How does a protein grip a surface where acidic and basic side chains lie side by side, with only a few greasy ones among them? That is the problem posed by this site, a stretch of helices and loops on chorismate mutase from the Terrabacteria group.

The target sequence: MPVRGIRGATTATENTEEAITEATEDLLRELTQLNDLDVPEICFAYFTTTHDLTAEYPAYAARRLGWLEVPLLCGHDMDVTLPNPRGVRMCIRVLLLYNTPRPQSAMRFAYMRGAAAIKSDLESLRATLLP

The starting design, a 94-residue minibinder: SLKEILYNSMARSLEYLFGVVSKKLAKRYLRLFRKKLSKAKSDKEANRVFNKLDKIVFAMKKKKYAAKEAGILEEAKKELNRMLKKAVKEIEKD

Folding the sequences together gives this model.
């Protein structure tokens, strides 16, 4: 069964355990619904936060959704120093690796709350690169 | 246990809706969810029950968030309560 990549992003309202966990949980619920995820087929979930989010591991949200056997890893985003017009503050990102017979083009990504700007930037870039 | 985790997840989502929806209806939905979840015979079935019944609660949570961001939370309360009432009726029908 092939492995597909699924990406998502959201923002937290503040740097607290509760805000980070709640925002991440909702992002994972959105990705689950968009892709009809079956938890045993999730190979790996990798999370990053911007450096302004330090109060909790976003991966903890996956445990609160019952992703008990899924390998999880958290990190911070790479710093892009000044100027960074594409920066999104308080941002939580996830990359899932998922077993599915569906093609990569059928995977649905999610950009929620303040991370909706990321989707807009990707759409603009795609329009420029694909005539 | 997985069922306990899934129950707590649904409970947190419905508690997020307190103050904008009927607490009585929210607690009723949670009880009906727990009943359906208790009948699941495997982790796969438990996840399926959760995913099915979480769809409307998560849609309501997203709608509350969007309404708060737009400064129209009071205007959204009627629709959120209508969504919850409909969801309770649908789960009772199953």
């Amino acid at each position: 069964m092939p492995v597909r990549g699924i990406r998502g992003a959201t923002t937290a309202t503040e740097n607290t355990e509760e805000a980070i966990t709640e925002a991440t949980e909702d992002l994972l619920r959105e990705l689950t619904q968009l892709n009809d995820l079956d938890v045993p087929e999730i190979c790996f979930a990798y999370f990053t936060t911007t450096h302004d989010l330090t109060a909790e591991y976003p991966a903890y949200a996956a445990r609160r959704l019952g992703w008990l056997e899924v390998p999880l890893l958290c990190g911070h985003d790479m710093d892009v120093t000044l100027p960074n017009p594409r920066g999104v503050r308080m941002c939580i990102r996830v990359l899932l690796l998922y077993n599915t017979p569906r093609p990569q083009s059928a995977m649905r990504f999610a950009y929620m709350r303040g991370a909706a700007a990321i989707k807009s930037d990707l759409e603009s870039l795609r329009a420029t690169l694909l005539p | 246990s997985l069922k306990e985790i899934l129950y707590n997840s649904m409970a947190r989502s419905l508690e997020y809706l307190f103050g904008v929806v009927s607490k009585k209806l929210a607690k009723r939905y949670l009880r009906l969810f727990r009943k359906k979840l208790s009948k699941a015979k495997s982790d796969k079935e438990a996840n399926r029950v959760f995913n099915k019944l979480d769809k409307i609660v998560f849609a309501m949570k997203k709608k509350k968030y969007a309404a708060k961001e737009a400064g129209i939370l009071e205007e959204a309360k009627k629709e959120l309560n209508r969504m919850l009432k409909k969801a309770v009726k649908e789960i009772e029908k199953d």

The structures and binding effects here are computed, and however plausible, none has been measured. Each trial swaps binder residues in the working design, the best one so far. Residues belong to the binder unless marked as the target's.

Problem: Is predicted binding diminished in the Ser9→Gln + Ser13→Glu variant?

Solution: Yes, greatly. In helix 1, Ser9 grazes target Arg64 and Leu65, and Ser13 hydrogen-bonds to target Arg29. With both enlarged, no reliable complex emerges. Crowding is plausible, but this trial cannot separate the swaps.

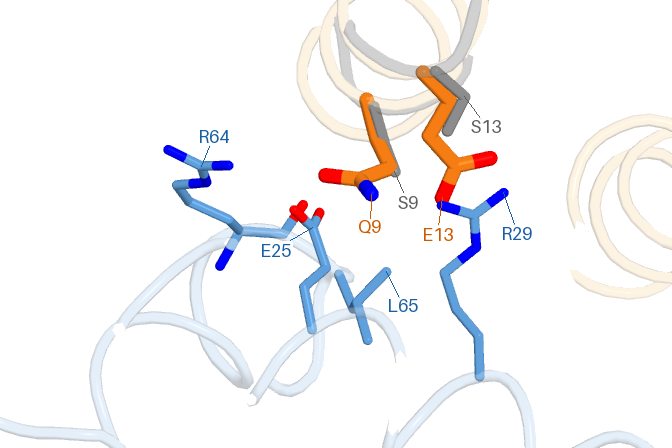
Ser9→Gln + Ser13→Glu laid onto the earlier pose near target Glu25, Arg29, Arg64 and Leu65, with old side chains gray, new ones orange and target residues blue. These views use one predicted model apiece and draw its polar contacts as dashes; the text counts only contacts that most of the models share.

Problem: In which direction does Arg12→Asn + Tyr65→His push predicted binding?

Solution: Sharply downward. Arg12 forms a salt bridge with target Glu25 and hydrogen-bonds to the backbone of target Arg64, while Tyr65, in helix 3, rests against target Arg113. The variant finds no convincing placement. Short, neutral asparagine cannot supply that salt bridge, which may be the reason.

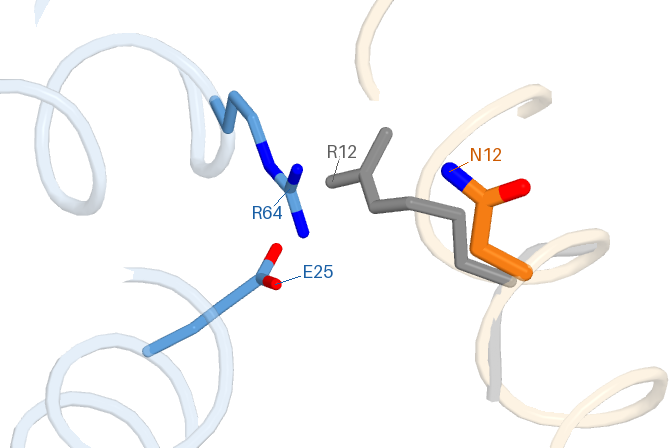
Arg12→Asn on the earlier pose, with target Glu25 and Arg64.

Problem: Is Lys44→Arg predicted to gain affinity?

Solution: No, it loses a great deal here. Lys44, in helix 3, only brushes target Asp38. Arginine keeps the positive charge, yet the binder no longer docks reliably. The contacts do not explain this.

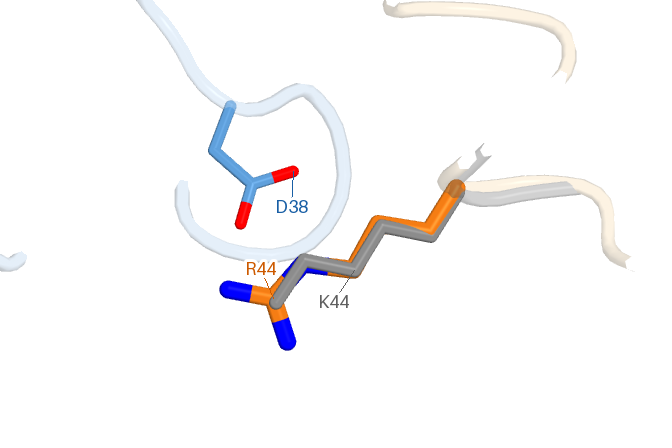
Lys44→Arg on the earlier pose, with target Asp38.

Problem: What does Phe50→Tyr + Lys61→Leu do to the modelled strength of the complex?

Solution: It weakens it severely. Phe50 has no lasting target contact, but Lys61, further along helix 3, pairs with target Glu22 and Asp26. The variant has no dependable pose. Facing those acids with a greasy leucine is a likely cost, though the tyrosine may contribute.

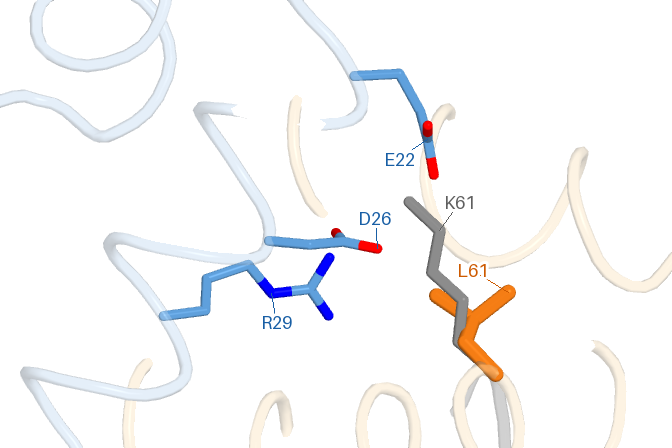
Lys61→Leu on the earlier pose, with target Glu22, Asp26 and Arg29.

Problem: Would you expect Ile5→Phe + Arg12→Leu to make a stronger or weaker binder?

Solution: Much weaker, by prediction. Phe5 keeps isoleucine's packing against target Arg64 and Leu68 and adds target Arg63, while Ser9 and Phe50 gain contacts too. But Leu12 gives up arginine's salt bridge and backbone hydrogen bond. Both trials that remove Arg12 fare badly, suggesting that its polar contacts matter, although neither changes it alone.

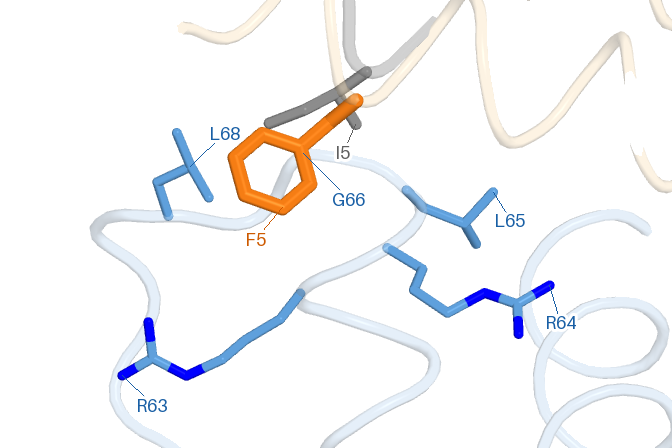
Ile5→Phe, with target Arg63, Arg64 and Leu68.

Problem: How is Phe58→His expected to bind relative to the working design?

Solution: It is likely to be heavily impaired. Phe58, in helix 3, lies across target Asp26, Arg29, Glu30 and Gln33. With the smaller, more polar histidine, no trustworthy pose appears. Perhaps this design has too little grip elsewhere to tolerate a different ring.

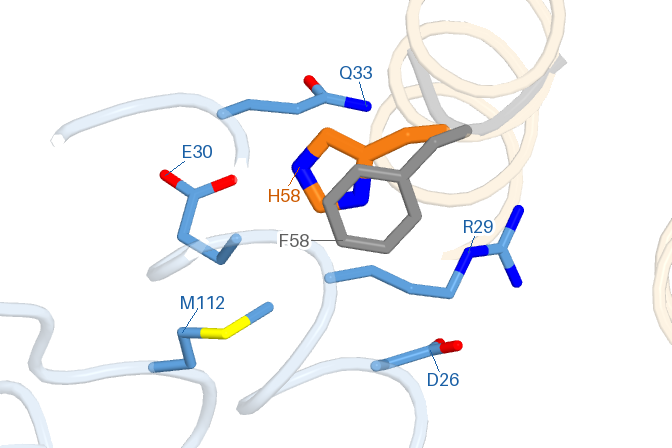
Phe58→His on the earlier pose, with target Asp26, Arg29, Glu30 and Gln33.

Problem: Is predicted binding diminished in the Asn47→His + Phe58→His variant?

Solution: No, it is enhanced, and both swaps enter the working design. In helix 3, Asn47 only skims target Val39, whereas His47 packs against that valine and target Gly66 and hydrogen-bonds to the glycine's backbone. His58 keeps phenylalanine's neighbours and adds a hydrogen bond to target Glu30.

Since His58 alone fares badly, adding His47 makes the difference, perhaps by anchoring the helix so that both rings can settle. Whether His47 needs His58 is untested.

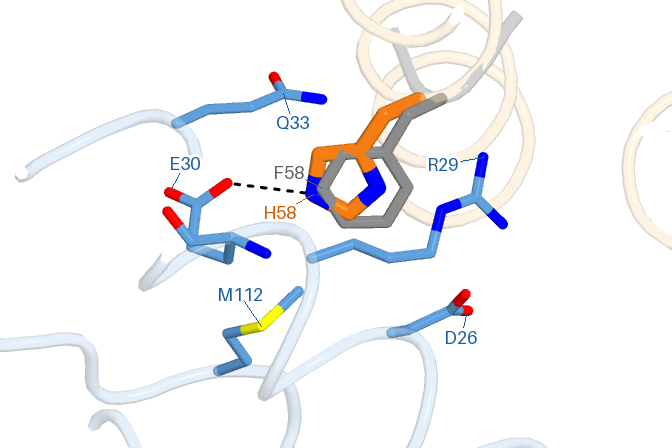
Phe58→His, with target Asp26, Arg29, Glu30 and Gln33.

Problem: In which direction does Leu2→Tyr + His58→Asp push modelled binding?

Solution: Steeply downward. Leu2, near the start of helix 1, sits against target Gly66, and His58 bonds to target Glu30. The variant cannot be placed with confidence. Aspartate would remove the ring and bring negative charge toward target Asp26 and Glu30, though tyrosine's bulk could also hurt.

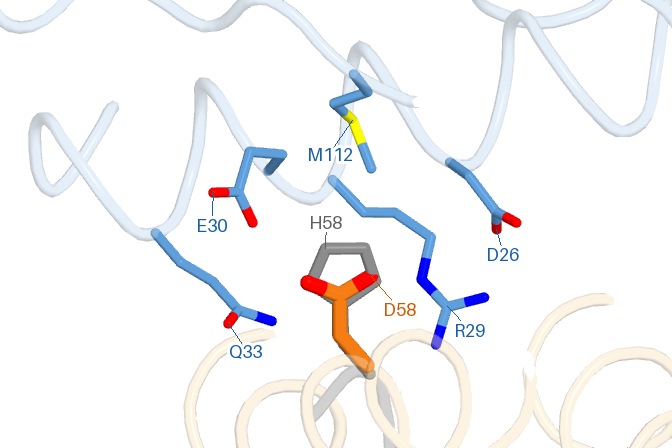
His58→Asp on the earlier pose, with target Asp26, Arg29, Glu30 and Gln33.

Problem: Does Tyr65→Gln bring a predicted gain in affinity?

Solution: No, affinity is about unchanged, and the working design stands. Glutamine lets go of target Arg113, while Asn51 gains a hydrogen bond to the backbone of target Leu37. The tyrosine's contact appears dispensable.

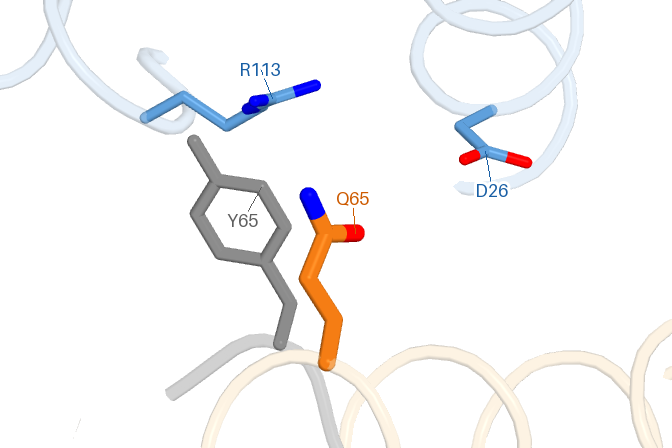
Tyr65→Gln, with target Asp26 and Arg113.

Problem: What does Leu2→Phe + Leu6→Phe do to the computed strength of the complex?

Solution: It weakens it greatly. Phe2 keeps the contact with target Gly66 and adds target Leu68, while Phe6, like the leucine it replaces, hardly meets target Leu65. Meanwhile His47 loses both its packing and its hydrogen bond to target Gly66. Extra bulk on helix 1 may dislodge that anchor.

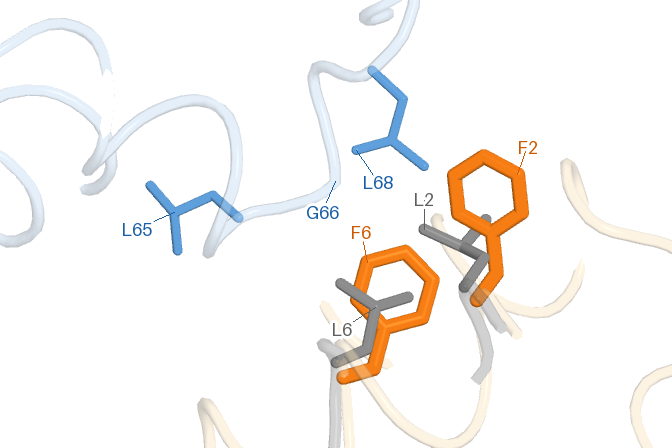
Leu2→Phe + Leu6→Phe, with target Leu65, Gly66 and Leu68.

Problem: Would you expect Tyr65→Phe to make a stronger or weaker binder?

Solution: Neither; the prediction is comparable to before, and tyrosine stays. Phenylalanine rests on target Arg113 just as tyrosine does, so the hydroxyl seems to add little.

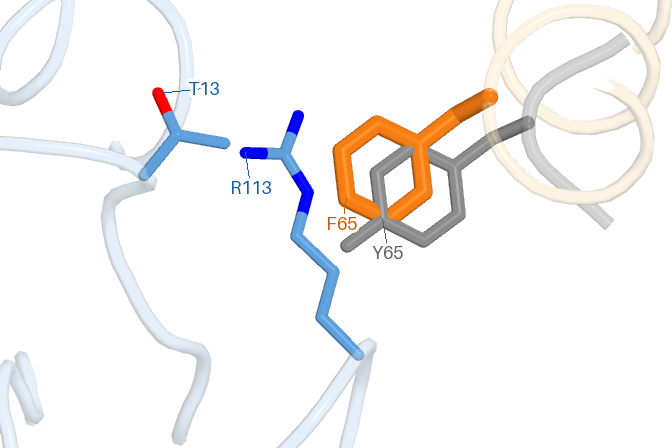
Tyr65→Phe, with target Thr13 and Arg113.

Problem: How is Ser9→Val + Val57→Arg expected to compare with the working design?

Solution: Binding is likely to be far poorer. Ser9 lightly touches target Glu25, Arg64 and Leu65, and Val57, in helix 3, grazes target Arg29. The variant yields no credible complex. Branched valine may crowd the first spot, or the new arginine may repel the target's.

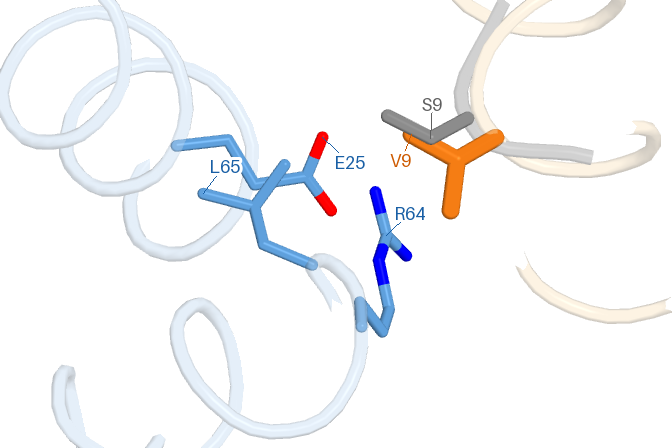
Ser9→Val on the earlier pose, with target Glu25, Arg64 and Leu65.

Problem: Is modelled binding diminished in the Ser9→Asp variant?

Solution: Yes, drastically. Aspartate forms a salt bridge with target Arg63 and packs against target Leu68, but in a different pose, away from serine's old partners. Every replacement tried for Ser9 is larger and accompanies a big loss, so the original arrangement probably needs something small here.

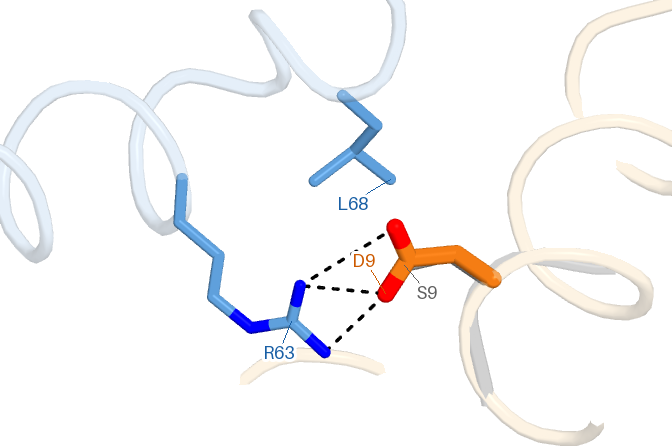
Ser9→Asp, with the old binder laid onto the new pose, near target Arg63 and Leu68.

Problem: In which direction does Lys55→Tyr push predicted binding?

Solution: Nowhere much, so lysine stays. Both side chains lean from helix 3 onto target Gln33. That contact apparently needs no charge, since a ring serves as well as lysine's long chain.

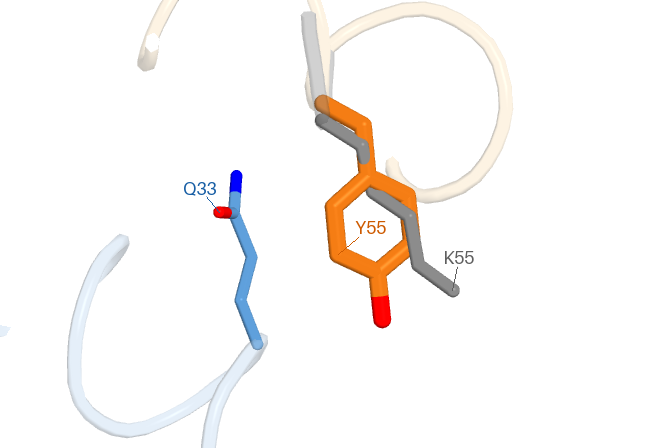
Lys55→Tyr, with target Gln33.

Problem: Is Asp54→Glu + Tyr65→Phe predicted to gain affinity?

Solution: No, it reduces affinity sharply. Asp54, in helix 3, forms a salt bridge with target Arg29 and a hydrogen bond with target Gln33. The variant has no reliable pose. Because Phe65 alone is harmless, suspicion falls on glutamate, whose extra carbon may put the right charge in the wrong place.

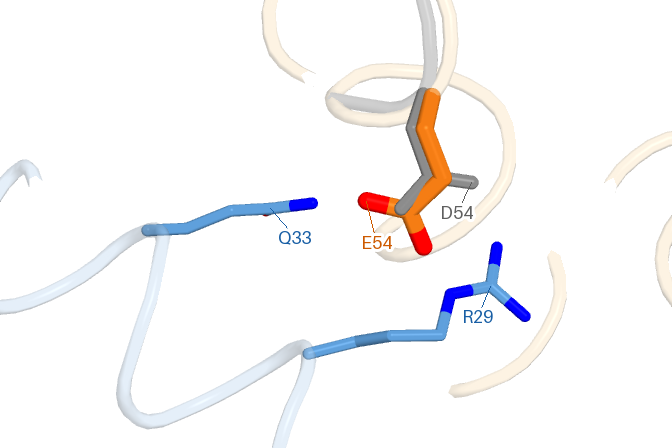
Asp54→Glu on the earlier pose, with target Arg29 and Gln33.

Problem: What does Lys44→Arg, now alongside His47 and His58, do to the modelled strength of the complex?

Solution: It strengthens it, and the swap joins the working design. Where lysine only brushes target Asp38, arginine packs against target Asp38 and Pro40 and forms salt bridges with target Asp38 and Glu41. Asn51 also gains contacts with target Thr32 and the backbone of target Leu37.

Arginine's broad, charged head suits a pair of acids. The same swap fares badly in the starting design, so the histidines presumably hold the helix where arginine can engage them.

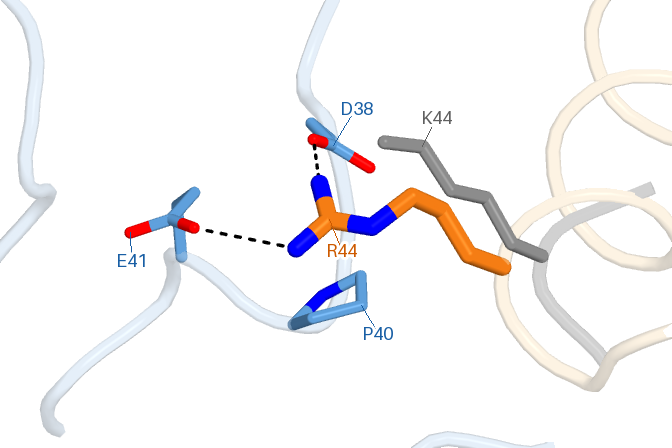
Lys44→Arg, with target Asp38, Pro40 and Glu41.

Problem: Would you expect Ser13→Lys + Val57→Ile to make a stronger or weaker binder?

Solution: Far weaker, by prediction. Ser13 and Val57 both touch target Arg29, and neither replacement keeps a stable target contact. The binder shifts, and Asn51 loses its hold on target Thr32, Gln33 and Leu37. Repulsion between lysine and the target arginine is plausible, but isoleucine may share the blame.

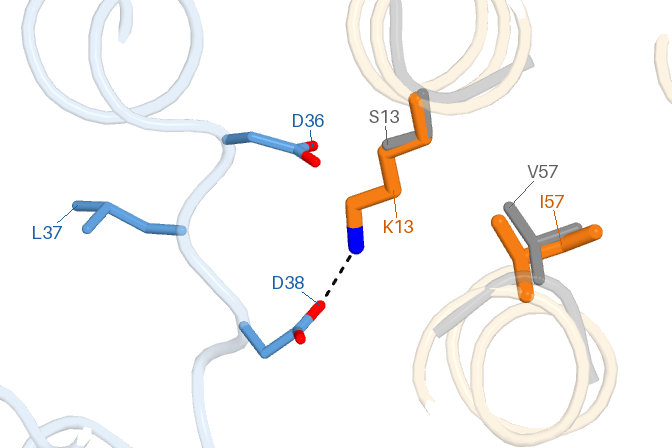
Ser13→Lys + Val57→Ile, with the old binder laid onto the new pose and target Asp36, Leu37 and Asp38 drawn.

Problem: How is Met60→Ile expected to bind relative to the working design?

Solution: It is likely to be comparable, and methionine stays. Neither side chain at this helix 3 position makes lasting contact with the target, which fits the lack of effect.

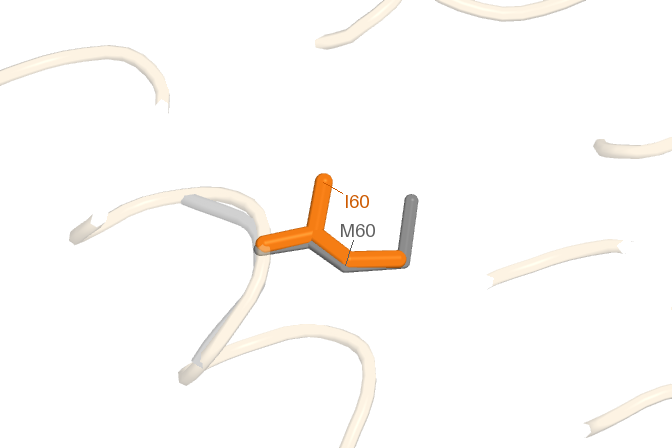
Met60→Ile, with no target residue near enough to draw.

Problem: Is predicted binding diminished in the Ser13→Glu + Leu80→Met variant?

Solution: No, it is about the same, and neither swap is kept. Glu13 trades serine's hydrogen bond for a salt bridge with target Arg29, but also approaches target Glu25 and Asp26, so attraction and repulsion may cancel. Lys61 gains a salt bridge with target Glu22, while position 80, in helix 4, stays clear of the target. Glu13 can evidently be tolerated, which points toward Gln9 in the first trial, though the background differs.

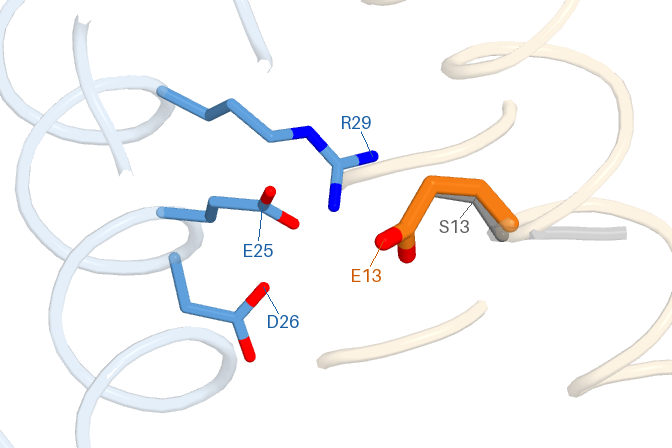
Ser13→Glu, with target Glu25, Asp26 and Arg29.

The best design overall carries Lys44→Arg + Asn47→His + Phe58→His. It has a confidently modelled interface and is predicted to bind far better than the start.

Its sequence: SLKEILYNSMARSLEYLFGVVSKKLAKRYLRLFRKKLSKAKSDREAHRVFNKLDKIVHAMKKKKYAAKEAGILEEAKKELNRMLKKAVKEIEKD

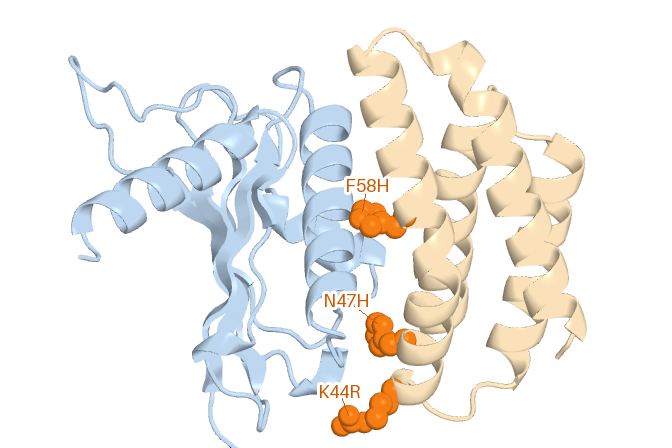
The final complex, with the target pale blue, the binder pale orange and the changed side chains as orange spheres.

So what does this target want? The predictions favor a helix 3 held at several points. Arg44 meets target Asp38 and Glu41, His47 reaches the backbone of target Gly66, and Asn51 bonds to the backbone of target Leu37. A short acid at 54 pairs with target Arg29, a hydrogen-bonding ring at 58 meets target Glu30, and lysines at 61 and 62 answer target Asp26 and Glu30. Context matters, since Arg44 and His58 appear in improved designs only when His47 is present.

On helix 1, the predictions favor aliphatic side chains at 2 and 5, a small serine at 9, and arginine at 12 facing target Glu25. Positions 55, 60 and 65 tolerate the swaps tried. They disfavor enlarging Ser9 or lengthening Asp54. Less certainly, because these swaps come only in pairs, they warn against aromatic bulk at the start of helix 1, removing the charge at 12 or 61, an acid at 58, and positive charge at 13 or 57 beside target Arg29.